The target is a conserved protein from Clostridium.

Target sequence, possibly a single domain: MVIENLMKTKLGDSKKSNYFYRLIKNNLDIICRWDIVQIQSYGIEIERQDIFNEKLVDICRDCVKNISPDRYKVHNLLRLLYTKEVSPIHLVDIIGDYVDDYAMDFDKQIKTMAY

Starting nanobody, numbered sequentially along the chain: QVQLVESGGGLVQAGGSLRLSCAASGRTGRINIMGWFRQAPGKEREIVGAITWSVGPTYYADSVRGRVTISRDYAQNTVYLQMNSLKPEDTAVYYCAALTYLYGGLIGVPADYLYWGQGTQVTVSS

The two are predicted to dock like this:
């Protein structure tokens, strides 16, 4: 579910590229003891639409669904990507280390739920 | 960027045991869940069980609970499916699959798993 959507347009001679930077809210299954429990997680989607002579000629999209259960961390990362005008083709490379670092946030939430 | 290779399948008598292995390589730090699925002829792929990659909690489907154990060798990045008291209805192709933080989040949904092994056949004779 998209819960934040930032848009930026880049103009060229006869072409226009619309970039969308989206915060995505997702359900994530975790194993607690020997049962499945759902928690909420937040991810990022970047989409670029290329328009030439007022016709949509290409769409490029990539998504990382489960970055952190902490909305504020993912929001801050989203704003960084927006400010730096990151292309969808670079999304995974740029945020990979953040995803690896933020994996502990899920463990912390599991501990809070299970005691 | 994750490669999964199953091994250990074969023919076994009813009541017997079999251990399947799934060796993982590549960028395995992004794996959330390693799942074991099976697909019998003419049936849809179904979950057998799953293990949390980092710390090891396990889940088992009701149809196999008490007869299977999933474990991980952290040094070898290998997950095992130990199956005991095998029945003819356990005959299927068994797959391991990785659920990553990058893509889907639902443990029982095959479409949410980004990486799949090629499968290994298990045949249980009566």
């Amino acid at each position: 579910m998209v819960i934040e959507n930032l848009m930026k347009t880049k103009l060229g001679d006869s072409k226009k590229s619309n970039y969308f930077y989206r915060l995505i809210k997702n359900n994530l299954d975790i194993i607690c003891r020997w049962d499945i429990v759902q928690i909420q997680s937040y991810g990022i989607e970047i989409e670029r639409q290329d328009i030439f002579n007022e016709k949509l000629v290409d769409i490029c999209r990539d998504c990382v669904k489960n970055i952190s259960p902490d909305r504020y961390k993912v929001h801050n990362l989203l704003r960084l990507l927006y400010t730096k005008e990151v292309s969808p083709i670079h999304l995974v490379d740029i945020i990979g280390d953040y995803v690896d670092d933020y994996a502990m946030d899920f463990d912390k939430q599991i501990k809070t739920m299970a005691y | 960027q994750v490669q999964l290779v199953e091994s250990g399948g074969g023919l076994v008598q009813a009541g017997g045991s079999l251990r399947l292995s799934c060796a993982a390589s590549g960028r395995t730090g992004r794996i959330n869940i390693m799942g074991w699925f099976r697909q019998a002829p003419g049936k849809e792929r179904e979950i057998v069980g799953a293990i949390t990659w980092s710390v090891g909690p396990t889940y088992y489907a009701d149809s196999v609970r008490g007869r299977v154990t999933i474990s991980r060798d952290y040094a070898q990045n290998t997950v095992y499916l130990q199956m005991n008291s095998l029945k003819p209805e356990d005959t299927a192709v068994y797959y391991c699959a990785a659920l990553t933080y990058l893509y889907g989040g639902l443990i029982g949904v095959p479409a949410d798993y980004l990486y799949w092994g090629q499968g290994t056949q298990v045949t249980v004779s009566s």

All structures and binding effects are computed predictions, and none has been tested experimentally.

The first candidate carries p.Tyr101Ser in CDR3 of the nanobody, where the tyrosine packs against target Asn66 and Phe106 and hydrogen-bonds to Asn66 through its backbone. The substitution is predicted to diminish binding sharply, and the starting design remains the incumbent. No reliable pose emerges, possibly because serine is too small to replace the ring's packing.

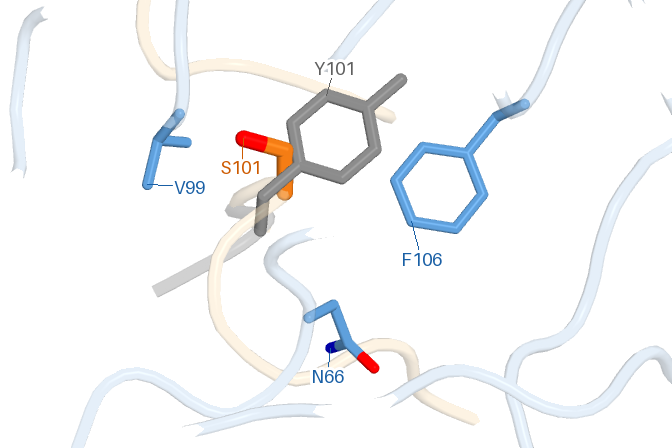
p.Tyr101Ser overlaid on the incumbent's pose near target Asn66, Val99 and Phe106, with the old side chain gray, the new one orange and target residues blue. Here and below, any dashes link polar atoms that lie close in one sampled model; a bond that most other predictions lack is treated as absent in the text.

In p.Tyr101Phe + p.Leu102Val + p.Gly105Lys, the same tyrosine changes along with Leu102, which packs on target Val64 and bonds to the Lys65 backbone, and Gly105, which bonds to the Asp29 backbone. The modelled interaction gets weaker, and the incumbent stays. The nanobody docks differently: Phe101 has no stable contact, Val102 lies against Asp29 and Ile36, and Lys105 grazes Ile36. Keeping an aromatic ring at 101 does not preserve the pose in this combination.

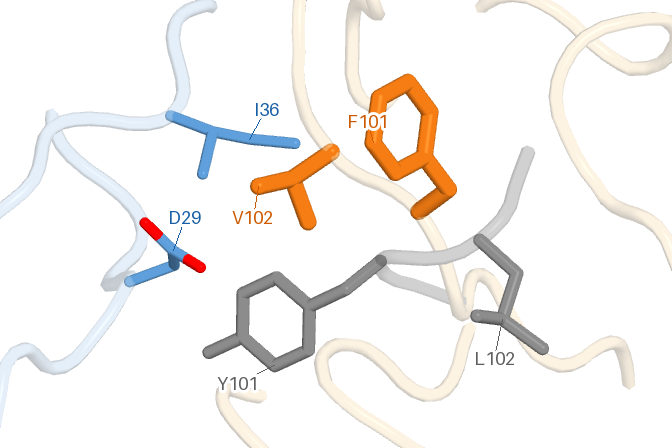
p.Leu102Val and p.Tyr101Phe near target Asp29 and Ile36, with the old binder overlaid on the new pose.

The CDR2 substitution p.Thr58Leu replaces a threonine that only brushes target Ile31 and Trp34. This candidate scores far below the incumbent and is dropped. It yields no dependable pose, and the threonine's sparse contacts do not explain why.

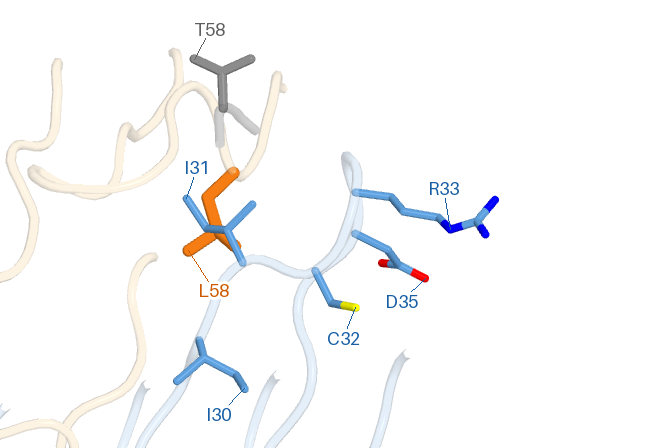
p.Thr58Leu overlaid on the incumbent's pose beside target Ile30 to Arg33 and Asp35.

Nanobody Ala50, changed by p.Ala50Val, also lies in light contact with target Ile31. By the model, the candidate is much less likely to bind, and alanine is retained. The complex has no settled arrangement, perhaps because a branched side chain crowds this spot.

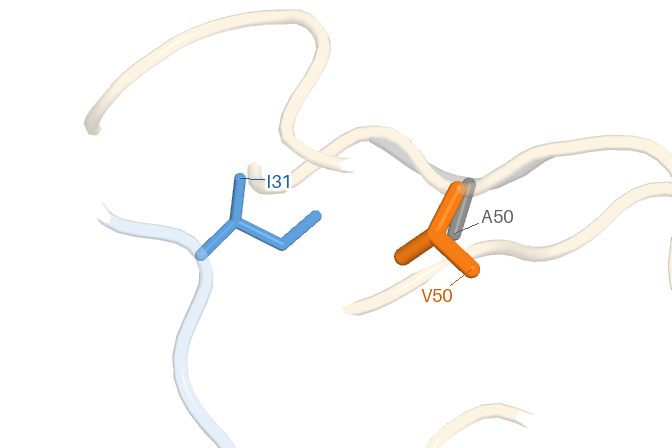
p.Ala50Val overlaid on the incumbent's pose next to target Ile31.

Next comes p.Arg30Trp + p.Pro57Ser + p.Gly108Val. In CDR1, Arg30 packs on target Gly96 and forms a salt bridge with Asp100, while Pro57 rests on Ile31 and Gly108 skims Asp29. The combination is predicted to boost binding greatly and becomes the incumbent. Trp30 spreads over Val64, Val92, Ile95, Gly96 and Val99, Ser57 stays on Ile31, and Val108 brushes Ile36. Nanobody Ser54 gains a hydrogen bond to target Asp107. Covering a nonpolar patch with the indole plausibly outweighs the lost salt bridge, although no substitution is tested alone.

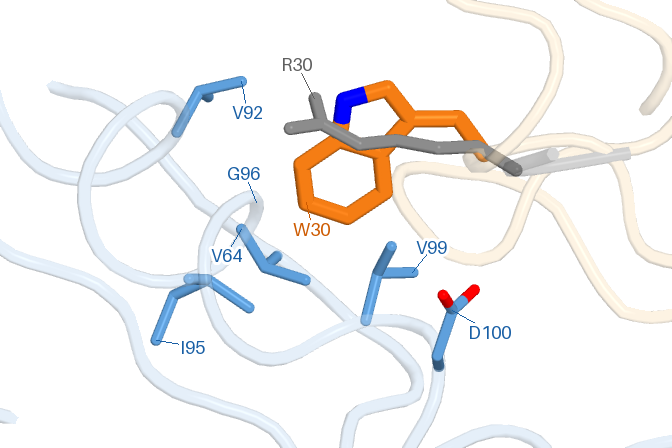
p.Arg30Trp among target Val64, Val92, Ile95, Gly96, Val99 and Asp100.

The candidate p.Trp30Tyr + p.Ser57Pro + p.Leu106Ser alters that tryptophan, the serine on target Ile31, and a leucine marginally touching Asp29 and Gln38. It is predicted to weaken binding and is set aside. Tyr30 hydrogen-bonds to the Val92 backbone but no longer packs on Val64 or Ile95. Pro57 rests on Ile31, and Ser106 bonds to Asp29. The new polar contacts may not repay the reduced nonpolar coverage.

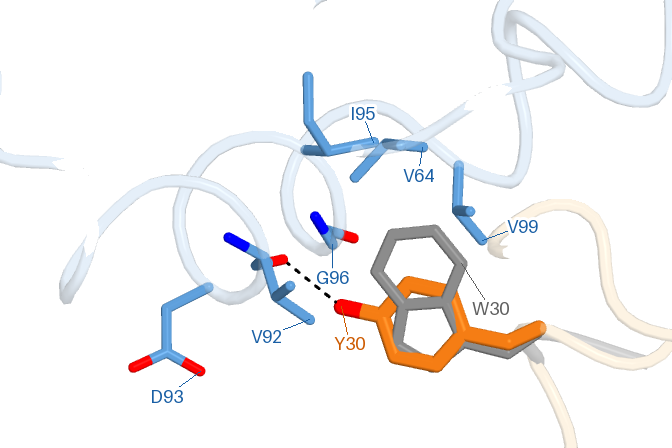
p.Trp30Tyr with target Val64, Val92, Asp93, Ile95, Gly96 and Val99.

With p.Ile107Ala, the nanobody shortens a CDR3 residue that packs against target Asp29, Ile30, Ile31 and Ile36 and bonds to Asp29 through its backbone. The candidate scores below the incumbent, so isoleucine stays. Alanine keeps the Asp29 and Ile36 contacts but misses Ile30 and Ile31. That loss probably accounts for the decline, despite new CDR1 contacts with Gly96, Asp97 and Asp100.

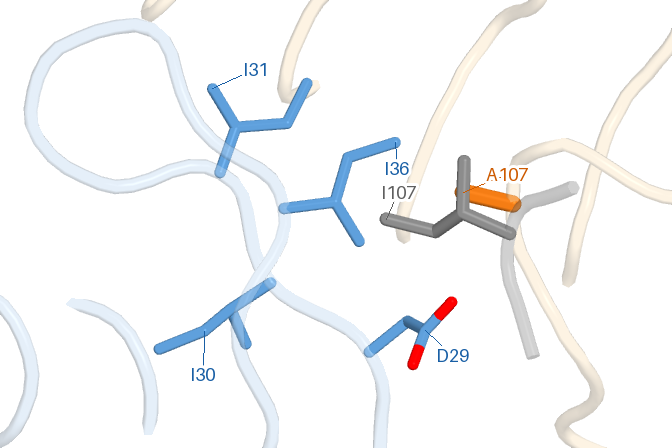
p.Ile107Ala facing target Asp29, Ile30, Ile31 and Ile36.

In CDR2, p.Thr52Gln replaces a threonine that scarcely reaches target Ile31. The modelled interaction gets stronger, making this the incumbent. Gln52 packs against Ile30 and Ile110 and hydrogen-bonds to the Ile31 backbone, so its length and amide appear to suit this strand. Nanobody Arg27 gains salt bridges to Asp97 and Asp100, and Trp30 bonds to the Gly96 backbone, while Gly104 and Gly105 lose their bonds to Asn66 and Asp29.

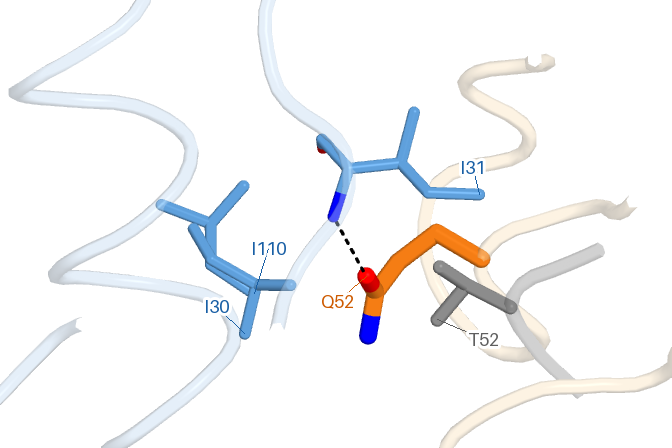
p.Thr52Gln with target Ile30, Ile31 and Ile110.

Three positions change in p.Trp30Arg + p.Asn32Gly + p.Leu106Pro. Trp30 contacts target Gly96, Val99 and Asp100, Asn32 bonds to the Asp29 backbone, and Leu106 grazes Asp29 and Gln38. Predicted binding is greatly diminished, and the incumbent holds. Arg30 pairs with Asp100 but packs only on Val99, Gly32 makes no lasting contact, and Pro106 skims Asp29. Nanobody Tyr101 shifts from Asn66 toward target Asp107 and Ile110, suggesting that the CDR1 changes may unsettle CDR3 too.

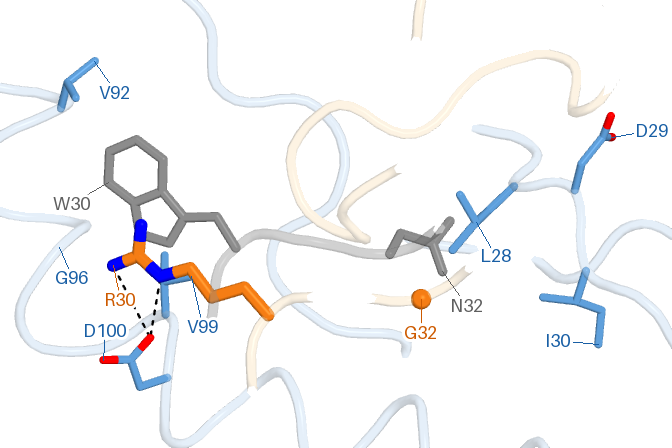
p.Trp30Arg and p.Asn32Gly near target Leu28 to Ile30, Val92, Gly96, Val99 and Asp100.

The set p.Val55Phe + p.Ser57Val + p.Tyr101Thr affects Val55, on target Ile110 and Lys111, Ser57, on Ile31, and Tyr101, which now packs against Leu28, Asn66, Val99 and Phe106. It scores far below the incumbent and is discarded. Phe55 lies on Asp107 and Ile110, and Val57 remains on Ile31. Thr101 keeps the backbone bonds to Asn66 but none of the ring's packing, a likely contributor to the decline.

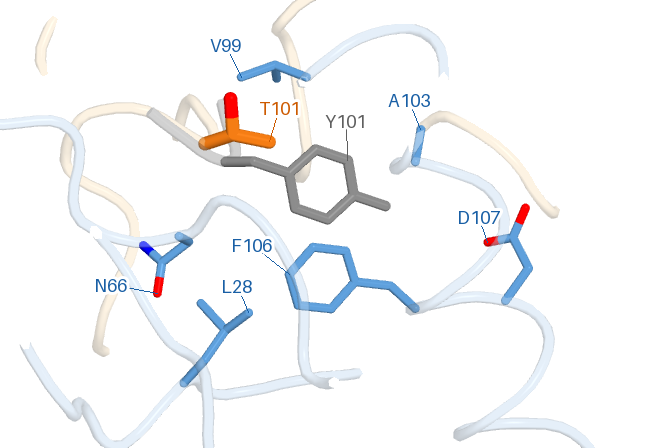
p.Tyr101Thr among target Leu28, Asn66, Val99, Ala103, Phe106 and Asp107.

In p.Gly29Arg + p.Trp30Gln + p.Ile107His, the nanobody changes a glycine close to target Val99, Asp100 and Ala103, the tryptophan over Gly96 and Val99, and the isoleucine on Ile30, Ile31 and Ile36. The model makes this candidate far less likely to bind, leaving the incumbent in place. It has no credible pose. Making two nonpolar contact residues more polar could be responsible, as could crowding at position 29.

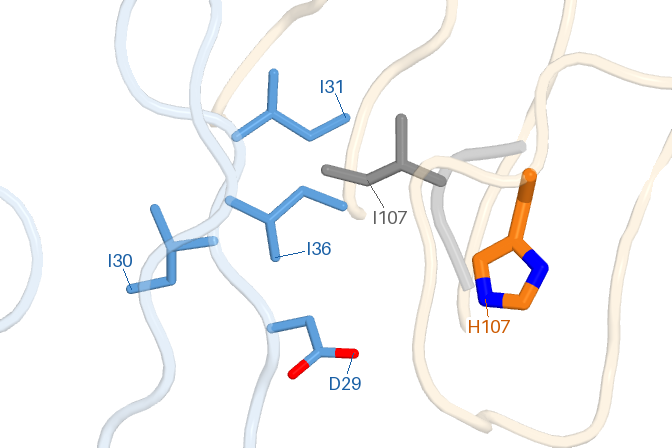
p.Ile107His beside target Asp29, Ile30, Ile31 and Ile36.

The CDR3 combination p.Tyr101Ile + p.Gly105Glu + p.Val108Ile replaces the tyrosine on target Leu28, Asn66, Val99 and Phe106, plus residues that brush Asp29 and Ile36, respectively. It is predicted to weaken binding substantially and is not kept. Ile101 retains one bond to Asn66 and packs only on Val99. Glu105 meets Asn26, Lys65 and the Asp29 backbone, and Ile108 still just grazes Ile36. Nanobody Trp30 and Asn32 lose their bonds to the target backbone. Hydrophobicity alone seems insufficient at 101.

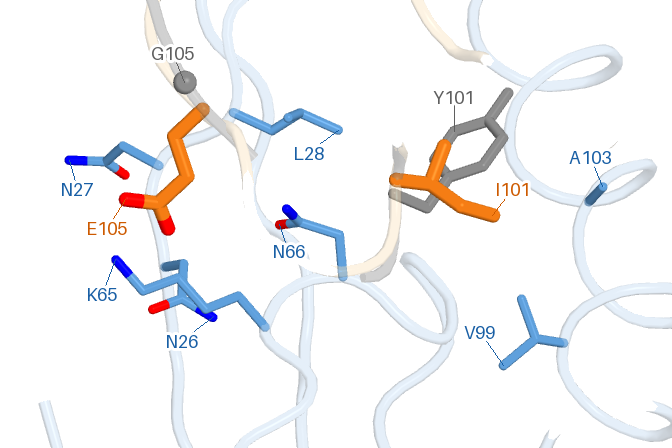
p.Tyr101Ile and p.Gly105Glu near target Asn26 to Leu28, Lys65, Asn66, Val99 and Ala103.

For p.Ile33Leu + p.Leu102Glu + p.Tyr103Trp, the outgoing residues are Ile33 on target Ile31, Leu102 on Val64 and Val99, and Tyr103, loosely beside Cys63, Lys65, Asn66 and Val92. The modelled interaction gets much weaker, so the incumbent stands. Leu33 keeps the Ile31 contact and Trp103 packs on Lys65, but nanobody Arg27 loses both salt bridges. Glu102 retains only the backbone bond to Lys65, and its charge is probably ill suited to the two valines.

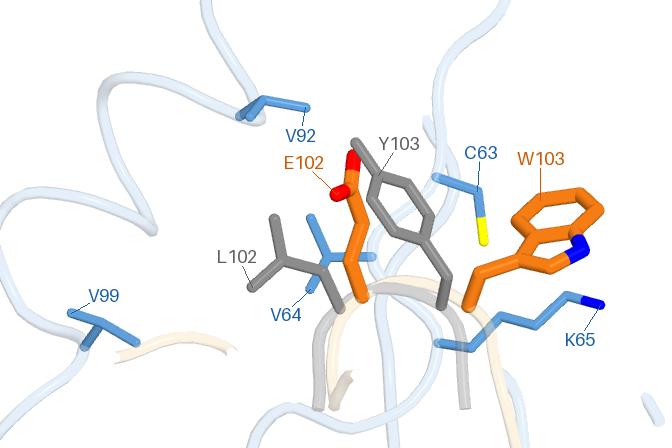
p.Leu102Glu and p.Tyr103Trp with target Cys63, Val64, Lys65, Val92 and Val99.

A single substitution, p.Leu102Tyr, again replaces the leucine that lies on target Val64 and Val99 and bonds to the Lys65 backbone. The candidate scores far below the incumbent, and leucine is kept. Tyr102 instead contacts target Asp107 in a shifted pose, and nanobody Trp30 loses its bonds to Gly96 and Asp100. The ring may not fit the space that leucine occupies.

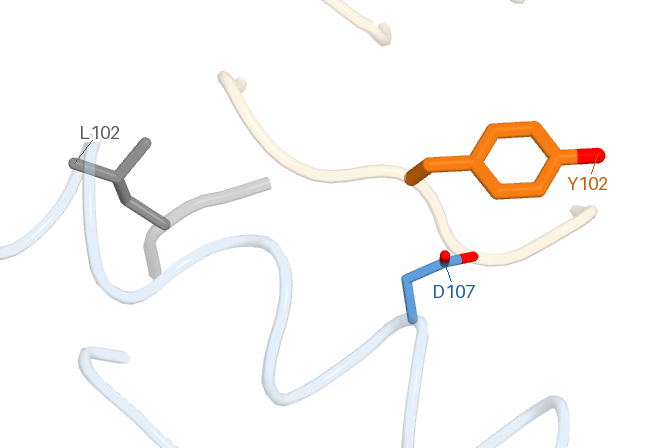
p.Leu102Tyr at target Asp107, with the old binder overlaid on the new pose.

The candidate p.Ile51Arg + p.Ile107Ala + p.Ala111Ser changes Ile51, in slight contact with target Ile31, Ile107, on Asp29, Ile30, Ile31 and Ile36, and Ala111, which has no persistent contact. It is predicted to strengthen binding and becomes the incumbent. Arg51 and Ser111 add no direct contacts, and Ala107 again keeps only Asp29 and Ile36. However, nanobody Ile33 now packs on Ile30, and Ser57 bonds to the Ile31 backbone. Since p.Ile107Ala alone was unfavorable earlier, these contacts and Gln52 may compensate for it, but the source of the gain is unresolved.

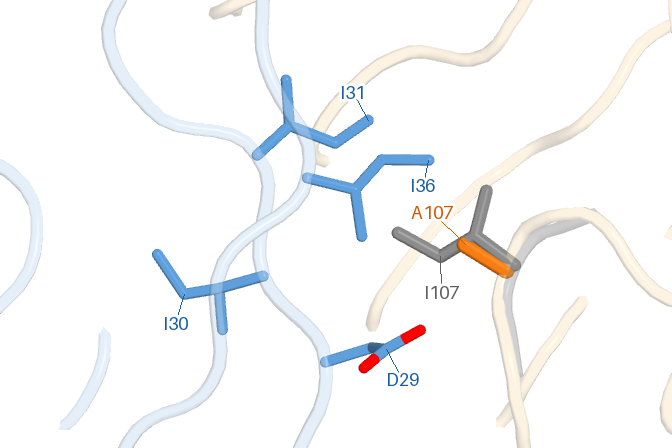
p.Ile107Ala against target Asp29, Ile30, Ile31 and Ile36.

In CDR1, p.Arg27Leu replaces the arginine that forms salt bridges with target Asp97 and Asp100. The substitution is predicted to diminish binding severely and is not adopted. No trustworthy pose results, consistent with leucine's inability to pair with the acidic helix face.

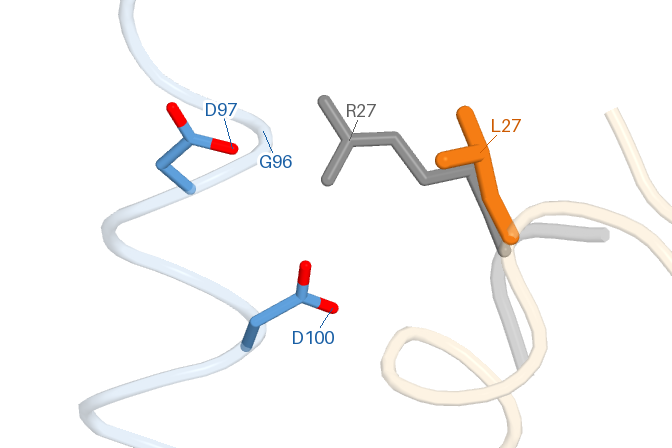
p.Arg27Leu overlaid on the incumbent's pose near target Gly96, Asp97 and Asp100.

With p.Ser57Met + p.Tyr59Phe + p.Ala107His, the changes fall on Ser57, bonded to the target Ile31 backbone, Tyr59, on Ile31 and Ile36, and Ala107, on Asp29 and Ile36. By the model, binding is much less likely, and the incumbent is unchanged. The pose is uncertain, as in the other candidate with His107. Crowding or loss of the serine's hydrogen bond may contribute, but the effects cannot be separated.

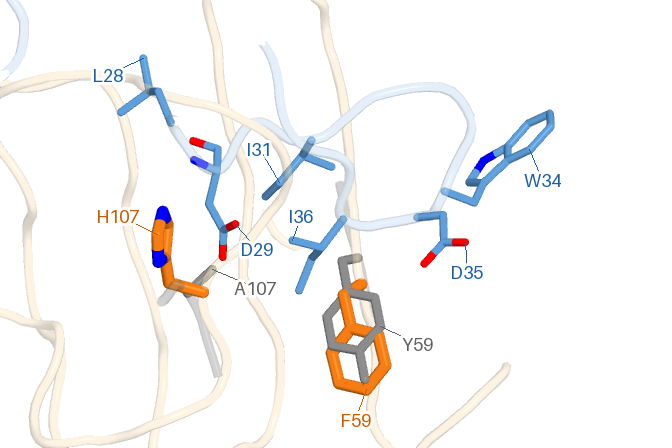
p.Ala107His and p.Tyr59Phe overlaid on the incumbent's pose near target Leu28, Asp29, Ile31 and Trp34 to Ile36.

The best design carries p.Arg30Trp + p.Ile51Arg + p.Thr52Gln + p.Pro57Ser + p.Ile107Ala + p.Gly108Val + p.Ala111Ser. It has a confidently modelled interface and is predicted to bind far better than the starting nanobody.

Final sequence: QVQLVESGGGLVQAGGSLRLSCAASGRTGWINIMGWFRQAPGKEREIVGARQWSVGSTYYADSVRGRVTISRDYAQNTVYLQMNSLKPEDTAVYYCAALTYLYGGLAVVPSDYLYWGQGTQVTVSS

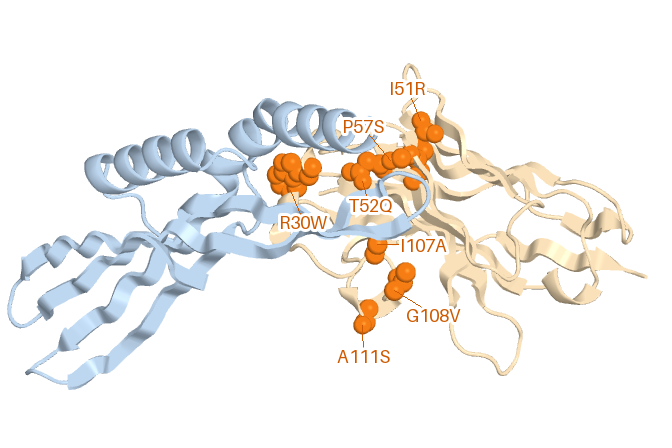
The final complex, with the target pale blue, the nanobody pale orange and side chains that differ from the start as orange spheres.

Against the target helix spanning Val92 to Asp100, the predictions favor a positive side chain at nanobody position 27, pairing with Asp97 and Asp100, and tryptophan at 30, covering Val92, Gly96 and Val99. In CDR3 they favor Tyr101 against Leu28, Asn66, Val99 and Phe106, and Leu102 against Val64 and Val99. Along the target's Asp29 to Ile31 strand, the preferred design combines backbone-seeking polar side chains (Asn32, Gln52 and Ser57) with packing from Ile33 and Tyr59, while Ser54 and Val55 engage target Asp107 to Lys111. Nanobody position 107 takes isoleucine or alanine, depending on context.

The predictions disfavor removing the charge at 27, shrinking 101, placing tyrosine at 102, and introducing Val50 or Leu58 despite those positions' sparse contacts. Replacing Trp30 or introducing Glu102 or His107 also looks unfavorable, though that evidence comes only from combined substitutions.